The target is the ribonuclease VapC from Cyanobacteriota.

Target sequence: MYLLDTNHCSYIIDNDPRVIAEFRSRSEASFAISIITYGELLYMVEKSSQKAGNLRTVQSFLDTIGLYLLDEETGIIYSQLKIAIFNQFAPKDQAKRRKASIQTLGFDDNDLWIAATALQHNLTLVSADSDFTRMQQVCPLTLESWK

Starting binder: RRRARPATRLRRLAAEIFLDYLDVVASASSSSSSFSSAEYDDLFEKMMAEIRALLEEEEREEEEEERRRR

Folding the sequences together gives this model.
């Protein structure tokens, strides 16, 4: 079971031949996204110049894949991941440490929620974002990249 | 309404129909005889009819299973 990140969904929707070939080659696999990726894809439509046409294409794609919502278990995993990232990457210097956050350490909250979803359901996350590779230092996240 | 479900075999088939639509659109764009706006809409609606039929079958199967549990 694969969880696609926002960029890989965009590659598919934009007819990227490499990403589509990887998708088709896994003919027995199932694919899904998180509710976070769902919101990010719709936000990209809102920013685009052809909103109506882009919306119908994005919605038709989203109807063909699974969707994972956030729940209390996701919240627990997210919180544990967030503190583990801070403990691993925060500076040793006390003044810098007080000012640090996962954002100053180069992480995005949306990515933590996506990783928490993948961890909760034992999914392989499909992403080329190196921030997920950095997360593997503190959690058993399974990653693939199709780019 | 209903929570989205984990990916299913019927959704996997629907995804292949969506990808086949993208292939047709890409082929039309590269040919000297591009489709009209109405022709693109017809292709899209045919794709959606096939996808919707698969998703409706999935919904019926789930509803029947829930009734058996009650």
């Amino acid at each position: 079971m694969y969880l696609l990140d926002t960029n890989h969904c965009s590659y598919i929707i934009d007819n990227d031949p490499r990403v589509i070939a990887e998708f088709r080659s896994r003919s027995e696999a199932s694919f899904a996204i998180s509710i976070i990726t769902y919101g990010e894809l719709l936000y990209m439509v809102e920013k685009s110049s052809q909103k109506a046409g882009n919306l119908r294409t994005v919605q038709s794609f989203l109807d063909t894949i699974g969707l994972y919502l956030l729940d209390e278990e996701t919240g627990i995993i997210y919180s544990q991941l967030k503190i583990a990232i801070f403990n691993q990457f925060a500076p040793k210097d006390q003044a810098k440490r007080r000012k640090a956050s996962i954002q100053t350490l180069g992480f995005d909250d949306n990515d933590l929620w996506i990783a928490a979803t993948a961890l909760q359901h034992n999914l392989t996350l499909v992403s080329a974002d190196s921030d997920f590779t950095r997360m593997q230092q503190v959690c058993p996240l399974t990653l693939e990249s199709w780019k | 309404r209903r929570r989205a479900r984990p990916a299913t075999r019927l959704r996997r088939l629907a995804a292949e129909i969506f990808l086949d639509y993208l292939d047709v659109v890409a082929s039309a764009s590269s040919s000297s005889s591009s489709f009209s706006s109405a022709e693109y809409d017809d292709l899209f609606e045919k794709m959606m009819a096939e996808i919707r039929a698969l998703l409706e079958e999935e919904e019926r199967e789930e509803e029947e299973e829930e009734r058996r549990r009650r």

Every structure and binding outcome here comes from computation rather than experiment.

Q: How would you describe the impact on binding of changing the binder by A15M/I17Y?

A: Negative, the prediction says. In the first helix, A15 touches target F23, and the longer methionine also reaches target F61, T64 and I65. Position 17 has no lasting contact either way, while binder I51 loses target T64. The contacts do not clearly explain the decline, and the starting binder remains the parent sequence.

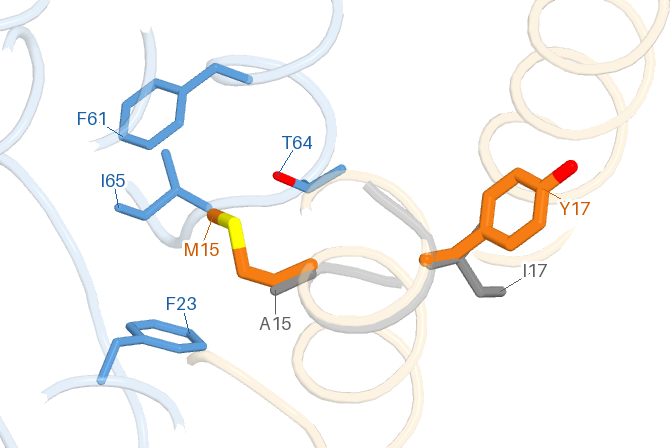
A15M/I17Y near target F23, F61, T64 and I65, with old side chains gray, new ones orange and target residues blue. These views use one predicted model apiece and draw its polar contacts as dashes; the text counts only contacts that most of the models share.

Q: Can you tell me whether binding gets worse or better with R12L/F44W?

A: Far worse, as modelled, with no reliable placement of the binder. In the parent sequence, R12 in the first helix hydrogen-bonds to the backbone of target F23 and A29, which leucine's side chain cannot do. F44, in the second helix, rests on target R56 and S60, where tryptophan may fit poorly.

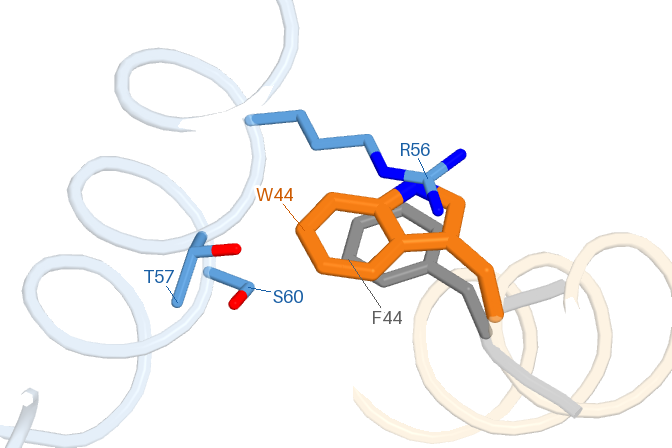
F44W overlaid on the parent pose, beside target R56, T57 and S60.

Q: Would swapping the parent sequence for R12F/F18W improve our hit?

A: No, a large predicted setback, and the pose becomes uncertain. Phenylalanine cannot replace the hydrogen bonds of binder R12, and tryptophan enlarges a first-helix ring that lies against target T57, S60 and F61. Either change could contribute.

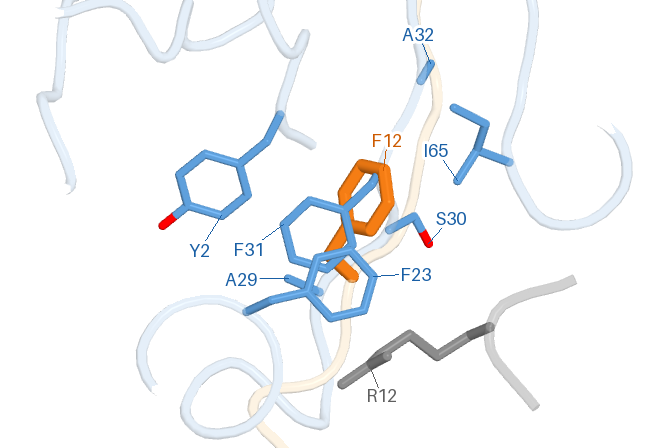
R12F overlaid on the parent pose, near target F23, A29 and F31.

Q: What does R11Q/E16A do to binding?

A: It greatly weakens predicted binding, leaving no dependable pose. In the parent's first helix, R11 hydrogen-bonds to the backbone of target D63, and E16 forms a salt bridge with target R24. Glutamine may be too short for the first link, and alanine lacks the charge for the second.

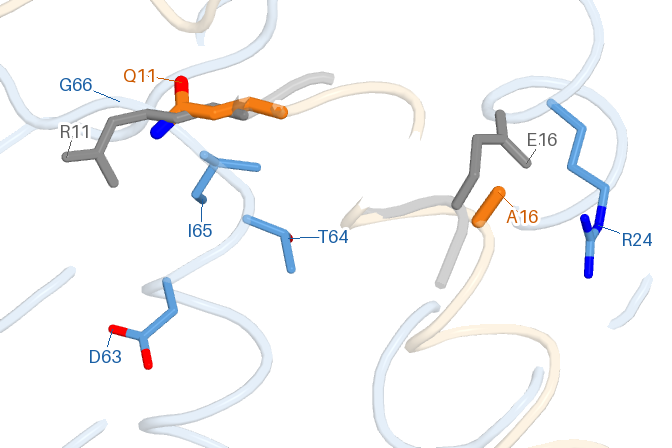
R11Q/E16A with target R24, D63 and T64.

Q: Is binding to the target diminished in the R5M/D20E variant?

A: No, it is computed to be about level, so the parent sequence stays. Binder loop residue R5 shares a backbone hydrogen bond with target L67, and first-helix D20 pairs with target R24. Both fade to glancing contacts, while binder R11 gains a bond to the backbone of target I65. Neither lost link appears essential.

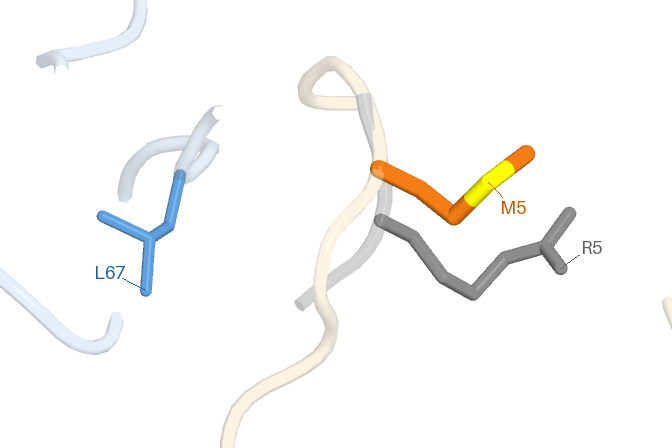
R5M beside target L67.

Q: How would you describe the impact of A7P/L19I?

A: Negligible, by prediction, and the pair is not kept. In the binder's opening loop, A7 touches target M1 and S30, and proline adds target F31, A32 and Y68. In the first helix, isoleucine keeps leucine's contacts with target I20, F23 and R24 and adds target I12, while binder A14 loses target T64. Touching more residues does not guarantee a better design.

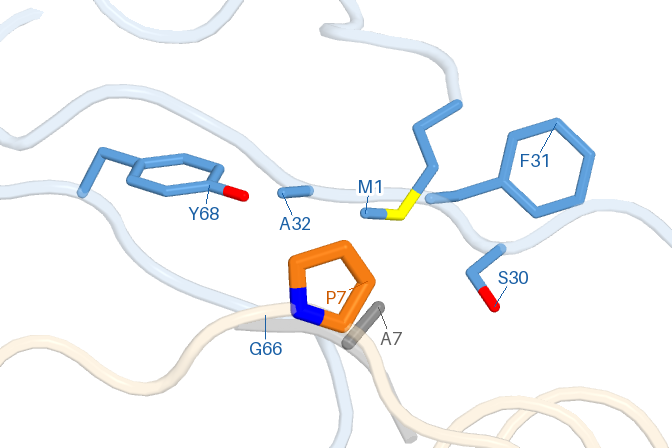
A7P among target M1, S30, F31, A32 and Y68.

Q: Does binding get worse or better with L19R/L55M?

A: Much worse, the model suggests, and it cannot place the binder with confidence. Arginine brings a charge to where L19 meets the hydrophobic target residues I20 and F23, a plausible cause. L55, in the second helix, only grazes target D63, though its change cannot be ruled out.

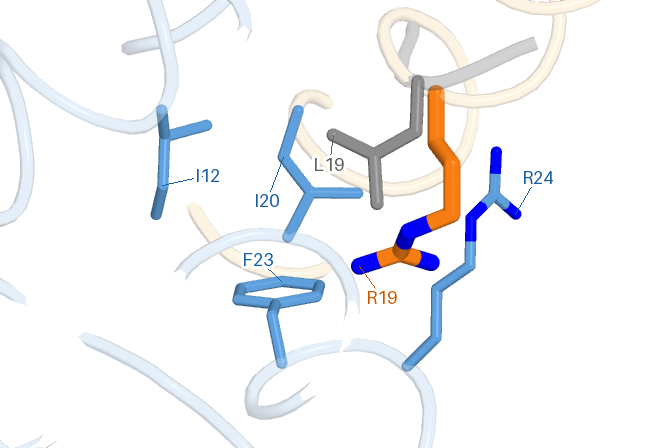
L19R overlaid on the parent pose, near target I12, I20, F23 and R24.

Q: Would trading the parent sequence for F18W/D41S improve our hit?

A: No, a predicted setback. Tryptophan keeps target S60 and F61, exchanges target T57 for I13, and hydrogen-bonds to that same S60. In the second helix, serine gives up the salt bridge from D41 to target R56. The larger ring can be accommodated in the model, but either its altered fit or the lost charge may be costly.

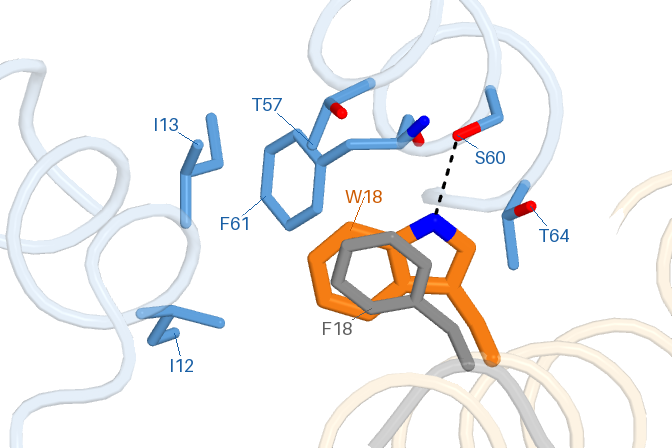
F18W with target I13, T57, S60 and F61.

Q: What does R12L/F44Y do to binding?

A: It sharply weakens modelled binding, and no trustworthy pose emerges. Tyrosine adds only a hydroxyl to the ring beside target R56 and S60. Leucine removes an arginine that both bonds to the target backbone and lies along target F23 and F31. Every replacement of binder R12 so far fares badly, which suggests it matters, although each comes with a second change.

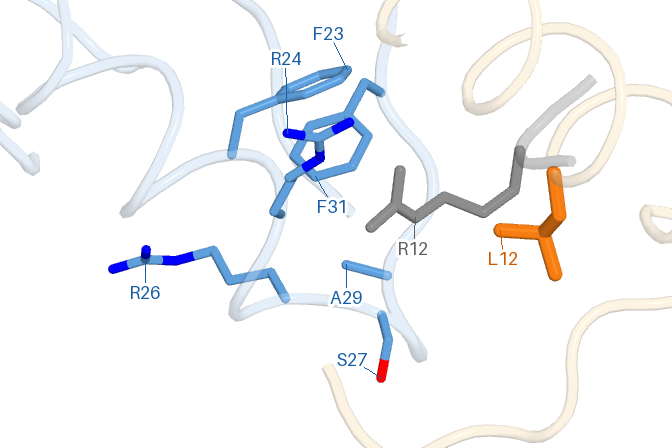
R12L near target F23, A29 and F31.

Q: Is binding diminished in the R5A/F18K variant?

A: Yes, severely, according to the prediction, with the binder's position left in doubt. R5 bonds to target L67 through its backbone, which alanine could also do. The likelier problem is lysine, which puts a flexible, charged chain where a ring sat against target F61.

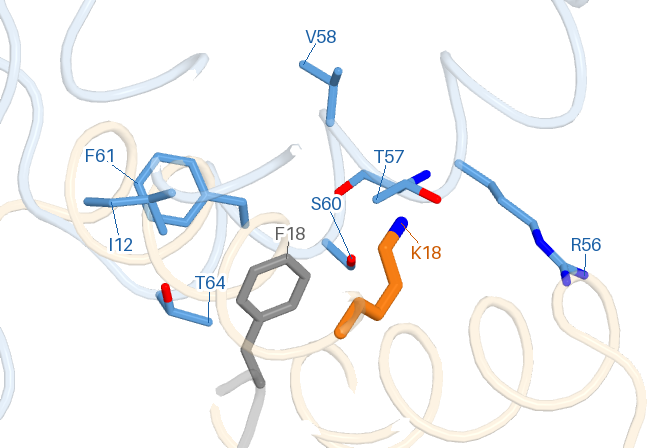
F18K overlaid on the parent pose, near target T57, S60 and F61.

Q: How would you describe the impact of F18N/F44Y?

A: Strongly negative, as computed, with no convincing pose. Small, polar asparagine probably cannot cover target T57, S60 and F61 as F18 does. Tyrosine also makes the ring beside target R56 more polar, and this round cannot separate the two effects.

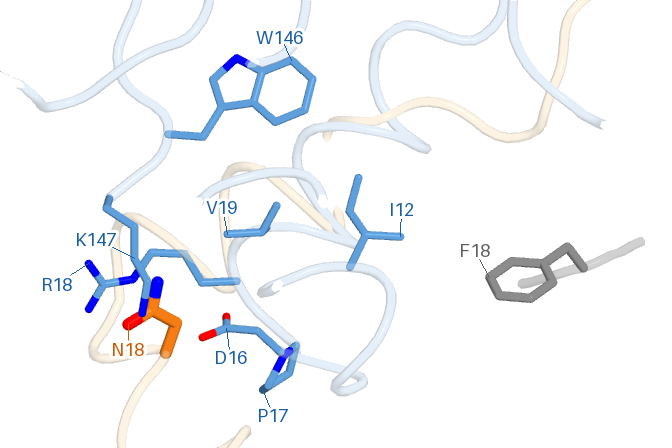
F18N overlaid on the parent pose, with target I12, D16, P17, R18 and V19.

Q: Can you tell me whether binding gets worse or better with A14T/M47Q?

A: Far worse is the prediction, and the pose is unresolved. A14, in the first helix, sits against target T64, where branched threonine may crowd the fit. M47, in the second helix, hardly meets target S60, so any harm from glutamine may arise within the binder's own fold.

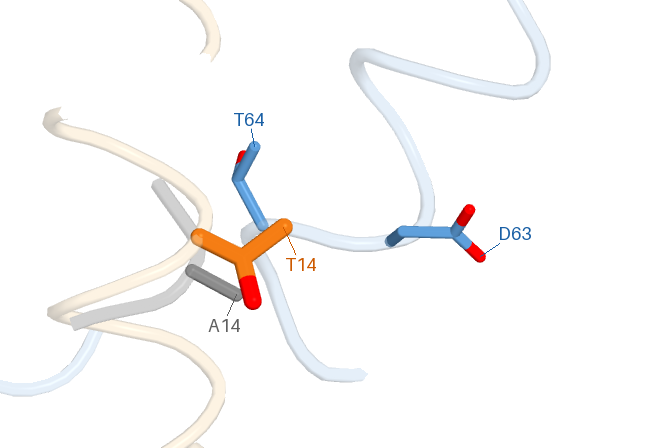
A14T beside target D63 and T64.

Q: Would swapping the parent sequence for A4E/D23A improve our hit?

A: No, it is a lateral move in the model and is not adopted. In the opening loop, A4 brushes target L67, whereas glutamate rests on target Y68. Alanine at first-helix position 23 loses a salt bridge to target R24. That bridge may be dispensable because binder E16 and D20 engage the same arginine, or the new loop contact may compensate.

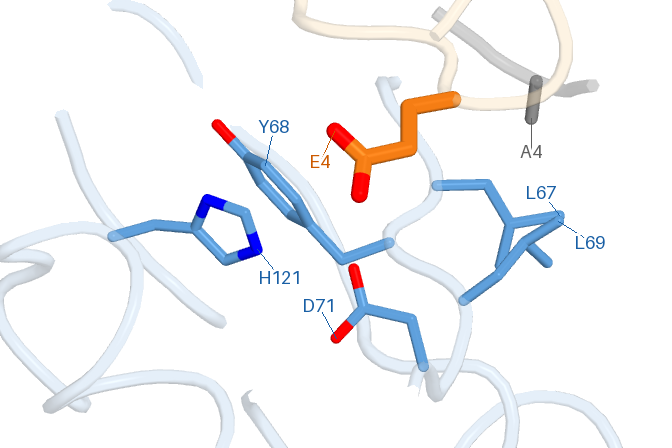
A4E near target L67, Y68 and L69.

Q: What does Y21K/M47H do to binding?

A: It is expected to weaken binding greatly, and no reliable complex is found. First-helix Y21 only skims target R56, as M47 does target S60, so direct contacts do not explain this. The more polar replacements may disturb how the binder's helices fit together.

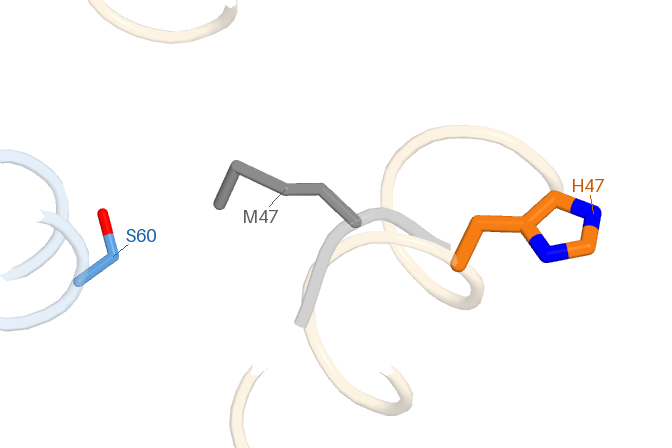
M47H overlaid on the parent pose, beside target S60.

Q: Is binding diminished in the A14G/F44R variant?

A: Yes, heavily, in a prediction that yields no credible pose. Glycine removes the methyl group touching target T64 and tends to loosen helices. Arginine replaces the ring lying on target R56 with a like charge, inviting repulsion.

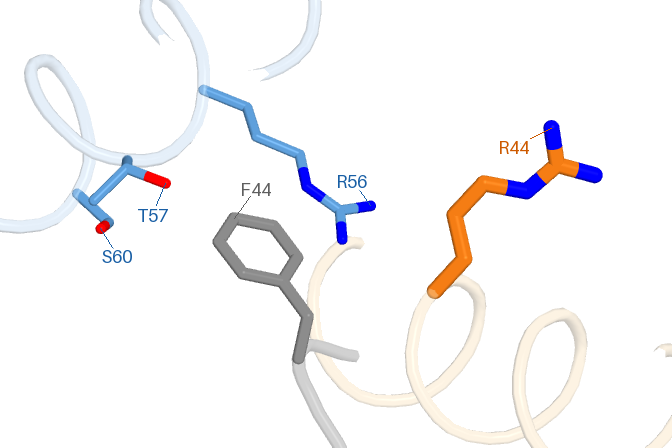
F44R overlaid on the parent pose, near target R56, T57 and S60.

Q: How would you describe the impact of A7V/E16D?

A: Negative, as modelled, so the parent sequence is still the starting binder. Valine keeps target S30 and adds a backbone hydrogen bond to it, but loses target M1. Aspartate retains the salt bridge to target R24 on a shorter arm, and binder R12 slips off target F31. These small shifts may add up to a poorer fit.

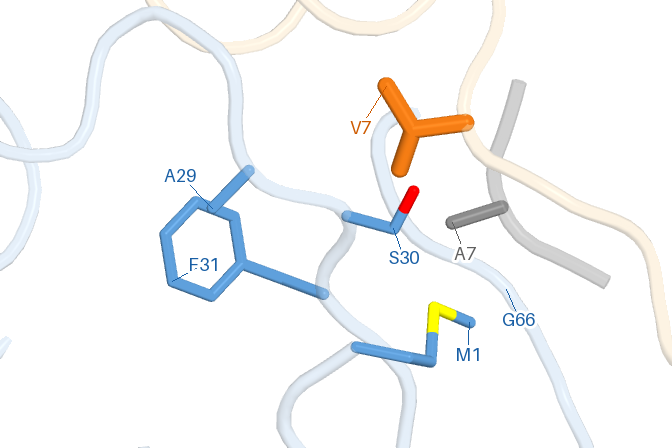
A7V with target M1, S30 and F31.

Q: Does binding get worse or better with A4G/A15M?

A: Better, by prediction, and this becomes the parent sequence. Glycine, like the alanine before it, scarcely touches the target. Methionine again extends from target F23 to F61, T64 and I65, plausibly filling a largely hydrophobic hollow. Binder R11 gains a bond to the backbone of target T64 as binder A14 loses contact there. A15M makes the same contacts in the first round yet loses, so its partner matters: I17Y may hurt, A4G may help, or both.

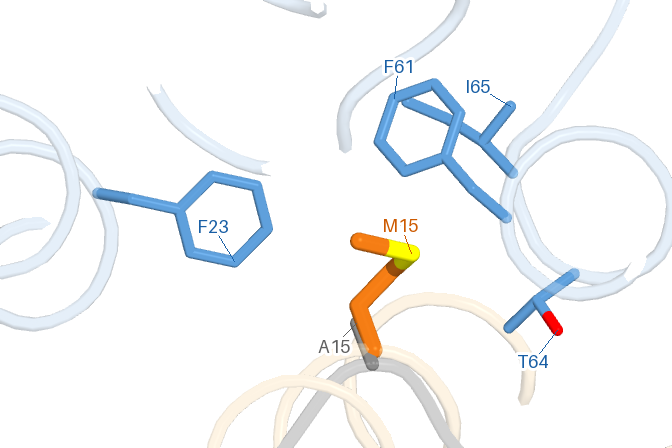
A15M among target F23, F61, T64 and I65.

Q: Would replacing the new parent sequence with R9M/F44Q improve our hit?

A: No, a computed setback, and the changes are dropped. First-helix R9 has only a faint contact with target S30, while methionine settles against target E28. Glutamine still touches target R56 and hydrogen-bonds to its backbone and to target S60. Those bonds may not repay the loss of phenylalanine's broad, nonpolar face.

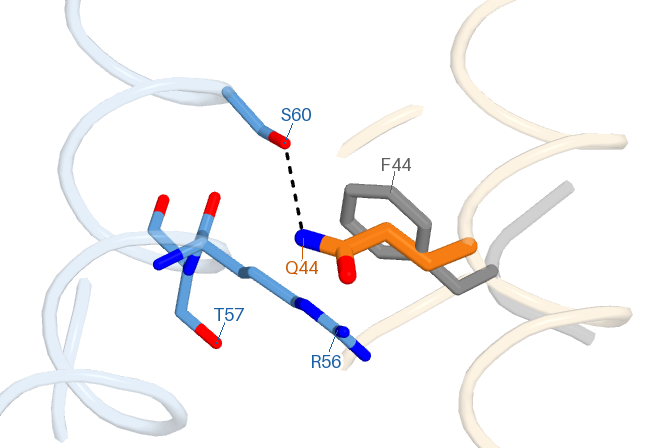
F44Q beside target R56, T57 and S60.

Q: What does A7P/T8S do to binding?

A: It strengthens predicted binding, and both changes are kept. A7 now touches target M1, S30 and F31, and proline adds target A32 and Y68 while probably stiffening the loop. Its neighbour at position 8 only grazes target S30, before and after. A7P gave no gain alongside L19I on the earlier parent sequence, so proline cannot take sole credit.

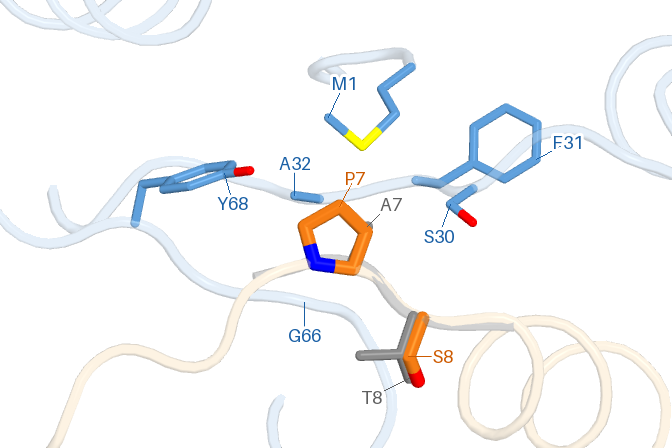
A7P/T8S with target M1, S30, F31, A32 and Y68.

The best design carries A4G/A7P/T8S/A15M. It has a confidently modelled interface and is predicted to bind far better than the starting binder.

Final sequence: RRRGRPPSRLRRLAMEIFLDYLDVVASASSSSSSFSSAEYDDLFEKMMAEIRALLEEEEREEEEEERRRR

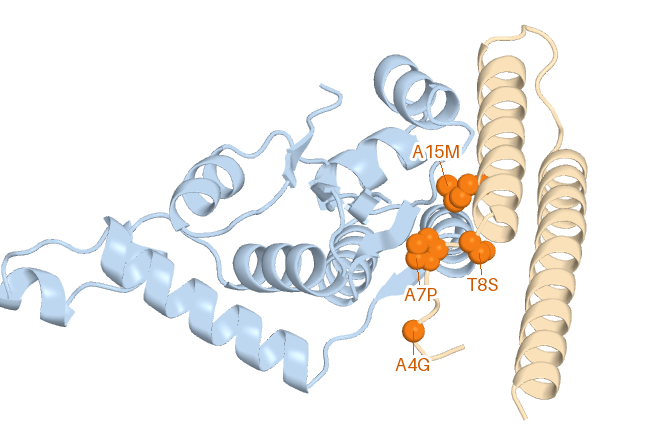
The final complex, with the target pale blue, the binder pale orange and the side chains changed by A4G/A7P/T8S/A15M as orange spheres.

The predictions favor a first helix that lays hydrophobic M15, F18 and L19 across target I20, F23, F61 and I65. Around them, binder R11 and R12 supply long hydrogen-bond donors to the target backbone. Acidic E16, D20 and D23 on the binder face target R24, and the last two appear individually dispensable. In the opening loop, the favored design spreads P7 over target M1, S30 to A32 and Y68, accompanied by small G4 and S8. In the second helix, it keeps aromatic F44 and acidic D41 against target R56.

The predictions disfavor variants that remove binder R11 or R12, shorten E16, put charged or polar side chains at 18, 19 or 44, or enlarge the rings at 18 and 44. Binder A14, Y21 and M47 also seem best left alone despite their limited contact with the target. Because every round pairs two changes, each of these preferences remains an inference.